# Shaping a minibinder against a bacterial monooxygenase

The target is a bacterial antibiotic biosynthesis monooxygenase. Its site is built from strands and neighbouring helices, with hydrophobic side chains lying among charged and polar ones.

Target sequence: MTESSPSSHRVYRLDKFIVPIGVREEFLAKVKSAHQLLRNQPGFIQDFLLEQPLPDETVQIATLVEWQDQQSIDNARNAVMAAHKSSGFNAQAFTERLGIKVEMGSYQPIAM

Starting minibinder, 73 residues: SDEKIAEKAVKLAKKYFGKYLQSNKSVLYEMLEDYVEKNGMTAEELLEGLETGDEEILKKLKKHIIYFFLLLS

Backbone model:
Amino acid sequence: MTESSPSSHRVYRLDKFIVPIGVREEFLAKVKSAHQLLRNQPGFIQDFLLEQPLPDETVQIATLVEWQDQQSIDNARNAVMAAHKSSGFNAQAFTERLGIKVEMGSYQPIAM
Amino acid sequence: SDEKIAEKAVKLAKKYFGKYLQSNKSVLYEMLEDYVEKNGMTAEELLEGLETGDEEILKKLKKHIIYFFLLLS
Repeated sequence: MTESSPSSHRVYRLDKFIVPIGVREEFLAKVKSAHQLLRNQPGFIQDFLLEQPLPDETVQIATLVEWQDQQSIDNARNAVMAAHKSSGFNAQAFTERLGIKVEMGSYQPIAM
Repeated sequence: SDEKIAEKAVKLAKKYFGKYLQSNKSVLYEMLEDYVEKNGMTAEELLEGLETGDEEILKKLKKHIIYFFLLLS
């Protein structure tokens, strides 16, 4: 017996960040903390933290998270908002202060 | 009614930003309510801006969507 969602309902969040090298470690510390919270959420399947160098003393960091379904992501959003409220963290101010550009995306699987 | 205004606003936001808005309807209502509160506007003003394609509203809403759904805590 299996409780996992059919793979056709899986949702992948791929977020990309352009990060000045000088703040790479501060940014990664925050990302790793956030992913610890995500790993505890129902419907979390796996995550990857990836990078590639870019010109002009920047790096691209990508976060990829596999979720069981869209409801799981929506529930995780609630957990993130609660953590923000508890800690006073403002993601927009944080990324703006560090000069980080953000692009987020959700993807569904293509059958192989 | 207020519910009709919110429903129209969600539909229009999806037309502009659908690739970012795959959440269920209740989350999308929360996102738009948060947007109008933080920008000091009414739901009617948001709907009018979406209906007319007001570029400043669209630019600010896109930014709001990105950070509302960003899973960074």

The binder engages through its fourth helix, its C-terminal tail and the region leading into helix 2. All structures and outcomes here are computed, and none is measured. Each mutant is made from the best design so far, the reference, and compared with it. Swaps are always in the binder, and their contact partners belong to the target.

## The tail and the loop before helix 2

The first mutant combines Q22K, N24F and L71K. Gln22 only grazes the target, Asn24 hydrogen-bonds to target Gln71 and Asp74, and Leu71 rests against Leu38, Arg77 and Val80. It ranks far lower, with no reliable pose. A lysine between hydrophobic residues and an arginine is probably costly, but so might be losing the asparagine's bonds.

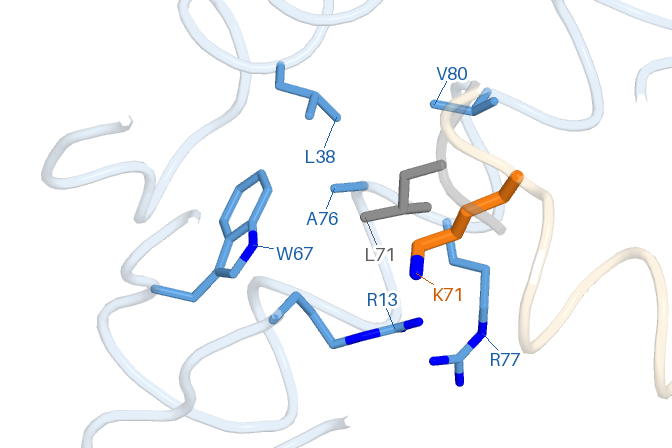
L71K, with the old side chain gray, the new one orange, and target residues including Leu38, Arg77 and Val80 blue. Dashes in these pictures mark polar contacts in a single prediction; the discussion ignores those that don't recur across predictions.

Q22Y and L72V change the peripheral glutamine and a leucine nestled among target Lys30, Val31, Phe89 and Phe94. This is a much poorer predicted binder, and its placement is uncertain. Valine may be too short to fill that hydrophobic patch, though the tyrosine could contribute.

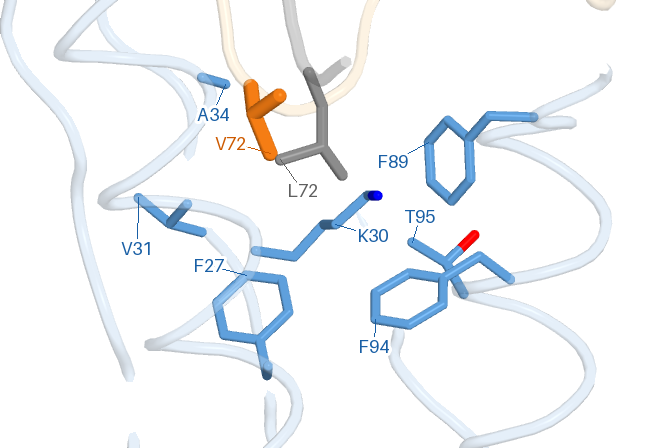
L72V beside target Lys30, Val31, Phe89 and Phe94.

Next come F68L, L70M and L72R. Phe68 lies against target Arg77, Leu70 touches Phe17 and Val102, and Leu72 occupies the same patch as before. The mutant ranks far lower and has no dependable pose. Putting a charge among aromatic rings is one plausible cause.

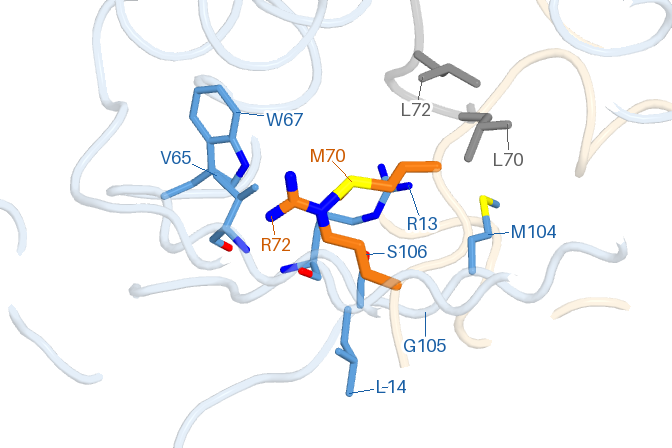
L72R and L70M laid onto the reference pose, with target Arg13, Trp67 and Met104.

S23A removes a hydroxyl bonded to target Asp74, while L71Q replaces the leucine beside Leu38, Arg77 and Val80. The result is expected to be a much weaker binder. It docks differently, with Ala23 on target Met104 and binder Gln71 against Arg77, Val80 and Met81. Both polar replacements of Leu71 fit a preference for hydrocarbon there, though neither was tested alone.

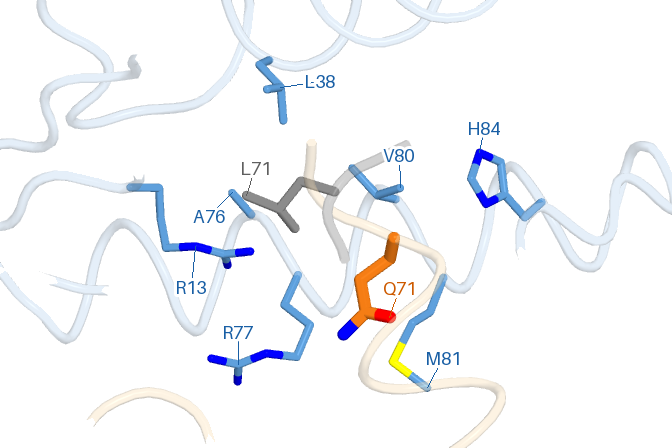
L71Q among target Leu38, Arg77, Val80 and Met81.

V27T, E30D, K63E and L70Y arrive together. Val27 touches target Asp74, Glu30 has no regular partner, Lys63 forms a salt bridge with Glu96, and Leu70 meets Phe17 and Val102. The mutant ranks far lower, without a convincing complex. Binder Glu63 may repel target Glu96, and tyrosine may crowd position 70.

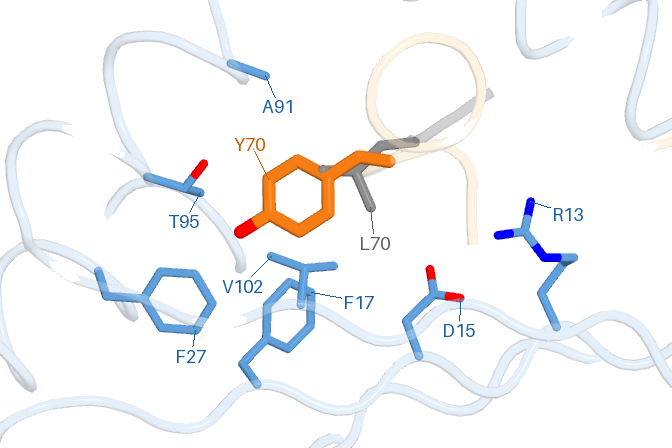
L70Y near target Asp15, Phe17 and Val102.

N24D, F68L, L70M and S73N alter the asparagine bonded to target Gln71 and Asp74, the side chains on Arg77 and Phe17, and the terminal serine, whose backbone bonds to Lys30. This too is a much poorer predicted binder. No trustworthy pose explains why, although an aspartate facing target Asp74 suggests repulsion.

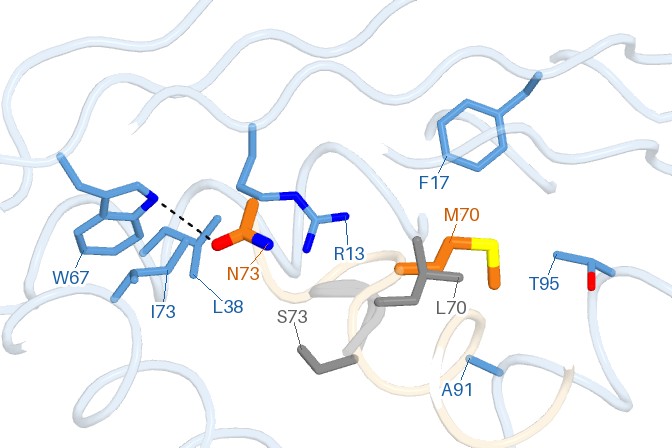
L70M and S73N with target Arg13, Phe17 and Trp67.

N24R, V27H, I66Y and S73W all add bulk. Asn24 and Val27 meet target Asp74, Ile66 brushes Val102 and Met104, and Ser73 bonds to Lys30. The mutant ranks far lower. In a shifted pose, Tyr66 bonds to the backbone of target Val102, the Trp73 backbone bonds to His35, and His27 stays on Asp74. However, Arg24 has no lasting partner, Ser23 loses Asp74, and the tail leucines slip off Leu38 and Lys30. These losses apparently outweigh the gains.

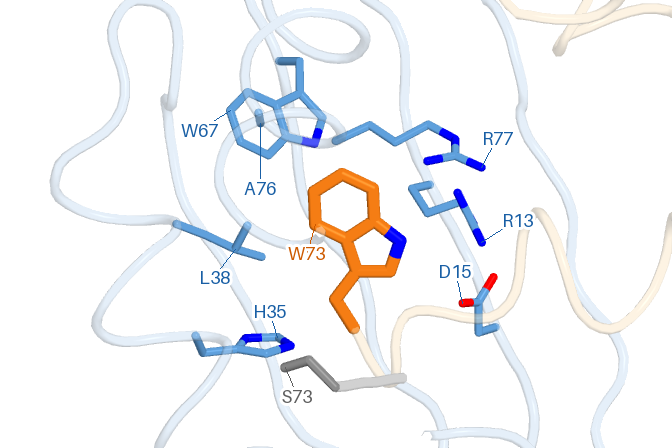
S73W near target His35, Leu38 and Trp67, with the old binder laid onto the new pose.

## Helix 2, the C-terminal end and target Arg77

K38N changes a helix 2 residue with no steady contact, and F68Y adds a hydroxyl to the ring lying on target Arg77. The mutant is a better predicted binder and becomes the reference. Tyr68 keeps the packing and backbone bond to Arg77 and adds a side-chain hydrogen bond, while Asn38 remains unengaged. That bond is an attractive explanation, but the two swaps are not separated.

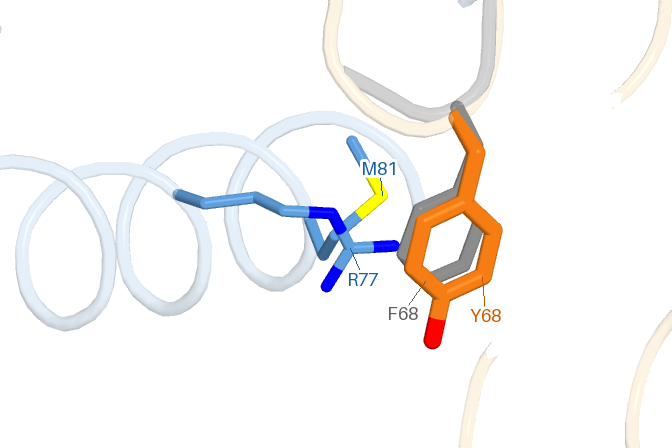
F68Y beside target Arg77 and Met81.

V27I, E51Q, L70A and L72M follow. Val27 sits on target Asp74, Glu51 has no stable contact, Leu70 meets Phe17 and Val102, and Leu72 occupies the Val31 patch. This mutant ranks higher, and all four swaps are carried forward.

The pose shifts. Ile27 reaches target Asp74, Asn78 and Met81, Met72 lies along Arg77, Val80 and Met81, and Ala70 just skims the strands. Unchanged residues move too: Ser23 gains a bond to target Arg77, and Glu30 meets Met81 and pairs with Lys85. Some contacts with target Gln71, Ala91 and Gln92 are lost. Perhaps a small residue at 70 and a flexible one at 72 let the tail reseat, bringing helix 2 closer.

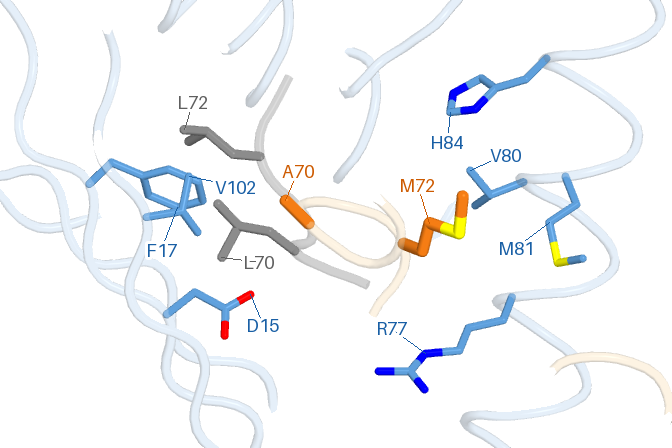
L72M and L70A with target Phe17, Arg77, Val80 and Met81, the old binder laid onto the new pose.

## Helix 4 and the tail

H64L, Y68H and A70W replace a histidine bonded to target Gln92, a tyrosine now only grazing Met81, and the alanine near Asp15, Phe17 and Val102. A much weaker binder is expected, and no pose is reliable. Tryptophan probably overfills position 70, in keeping with the earlier methionine and tyrosine mutants, and Leu64 cannot make the histidine's bond.

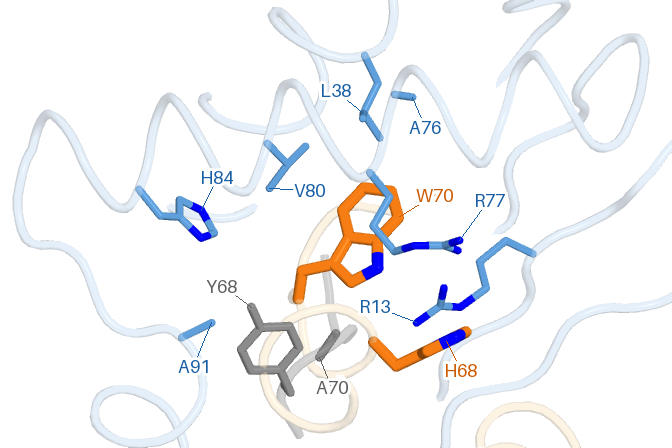
A70W and Y68H with target Arg77, Val80 and His84.

S23H, I27K, F69D and M72Y all involve the target helix bearing Arg77. Ser23 bonds to Asp74 and Arg77, Ile27 and Met72 both touch Met81, and Phe69 spans Arg77 and Met104. The mutant ranks far lower and cannot be placed with confidence. Exchanging hydrophobic contacts for charges is a likely contributor.

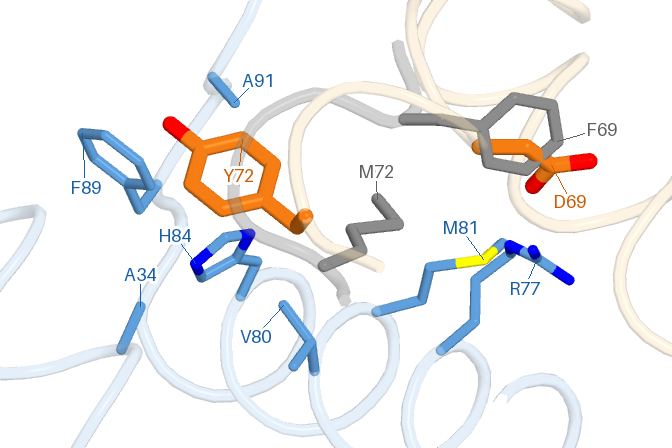
M72Y and F69D near target Arg77, Val80 and Met81.

K63D, Y68L and S73D change the lysine paired with target Glu96, the tyrosine near Met81, and the terminal serine, now bonded to Arg13, Arg77 and Trp67. This is a far poorer predicted binder, with no settled pose. As with K63E, charge reversal may repel Glu96. Aspartate might seem suited to the target arginines, but it may not fit where serine does.

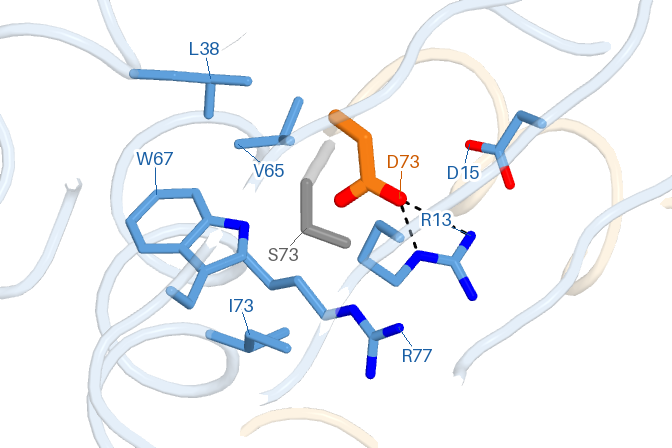
S73D among target Arg13, Asp15, Trp67 and Arg77.

Another mutant carries N38E, Y67V, F69Y and L71A. Asn38 brushes target Gln92, while Tyr67 covers Gln92, Thr95, Glu96 and Val102 and bonds to the backbone of Ile100 and Val102. Phe69 lies on Arg77 and Met104, and Leu71 now meets Phe17 and Val31. It ranks far lower, and its docking is uncertain. Shortening both 67 and 71 plausibly removes too much buried surface.

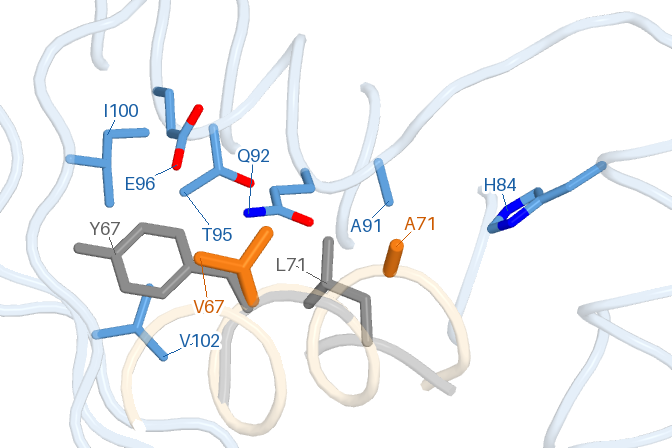
Y67V and L71A laid onto the reference pose, with target Gln92, Thr95 and Val102.

Y29E, Y67I and Y68F exchange three tyrosines: one without a steady partner, one bonded to the target backbone at Ile100 and Val102, and one skimming Met81. The mutant is expected to be a stronger binder and becomes the reference. Ile67 fits against target Ala91, Gln92, Thr95 and Val102, and the restored Phe68 rests on Met81. Asn38 gains a bond to target Asn90, and His64 engages Gln92 more closely. The Tyr67 bonds are thus dispensable in this combination, and the Tyr68 hydroxyl had already lost its partner when the pose shifted.

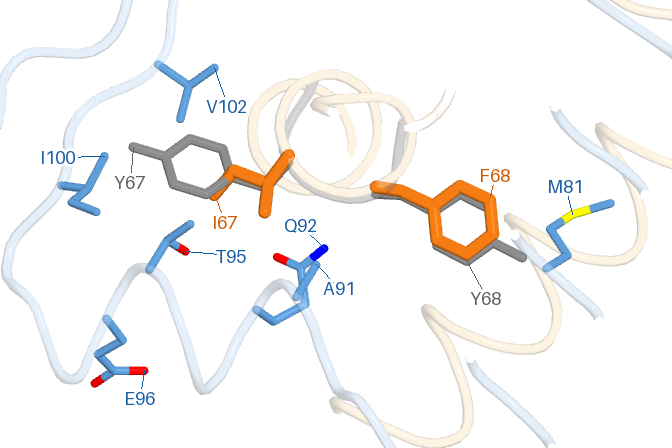
Y67I and Y68F with target Met81, Ala91, Gln92, Thr95 and Val102.

## Contacts with target Lys85, Gln92 and the strands

E30F, H64Q, L71Y and S73Y replace the glutamate paired with target Lys85, the histidine on Gln92, the leucine against Phe17 and Val31, and the serine bonded to Arg13 and Arg77. The mutant ranks far lower and yields no credible pose. The tail may lack room for two more rings, and the salt bridge is forfeited.

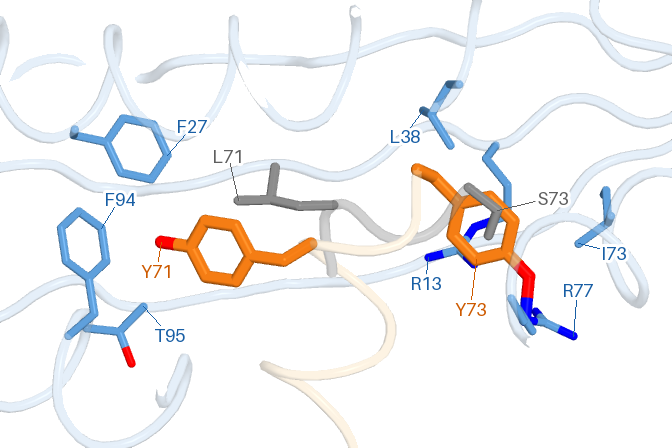
S73Y and L71Y with target Arg13, Leu38, Arg77 and Phe94.

N24A, E30F, D34E and I66L leave the tail alone. Asn24 bonds to target Asp74, Glu30 meets Met81 and Lys85, Asp34 grazes Gln92, and Ile66 lies along Val102, Glu103 and Met104. This is a much poorer predicted binder. Ala24 disengages, Phe30 touches the same partners without the salt bridge, Glu34 skims Phe89 and Asn90, and Leu66 retains only Met104. Binder His64 and Phe68 also lose contacts, although Asn38 gains a bond to Gln92. Several losses probably add up.

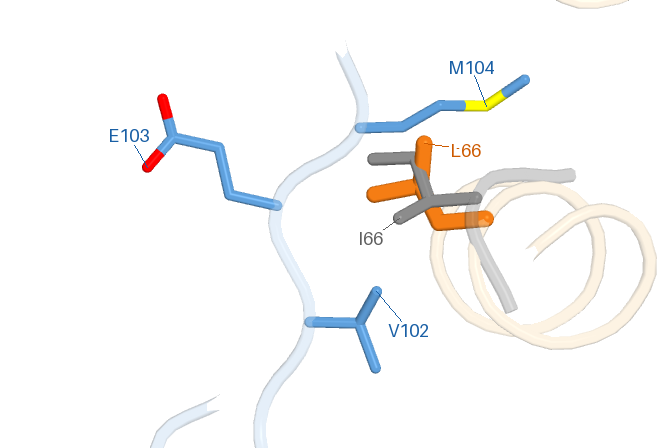
I66L against target Val102, Glu103 and Met104.

## The whole interface

The best design is the reference established by Y29E, Y67I and Y68F. It ranks far higher than the start and differs from it by V27I, Y29E, K38N, E51Q, Y67I, L70A and L72M.

Its sequence: SDEKIAEKAVKLAKKYFGKYLQSNKSILEEMLEDYVENNGMTAEELLEGLQTGDEEILKKLKKHIIIFFALMS

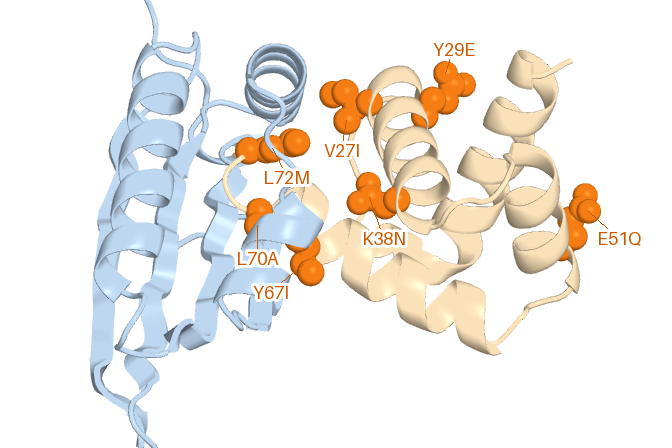
The final complex, with the target pale blue, the binder pale orange and side chains that differ from the start as orange spheres.

This interface is confidently modelled, but the swaps came in groups, so individual preferences remain inferences. The predictions favor a hydrophobic end to helix 4: Ile66 and Ile67 around target Val102, Phe68 on Met81, and Phe69 across Arg77 and Met104. In the tail they favor a small Ala70 by target Phe17, an aliphatic Leu71 against Phe17 and Val31, a flexible Met72 along Val80 and Met81, and a small polar Ser73 bonding to Arg13 and Arg77.

Around that core, they favor Tyr20 on target Met104 and Ile27 on Met81, together with matched polar partners: Ser23 and Asn24 for Asp74, Glu30 for Lys85, Asn38 for Asn90, and His64 for Gln92. They disfavor charges at the hydrophobic positions, acids at binder position 63, large rings at 70 through 73, and removal of the groups that bond to target Asp74.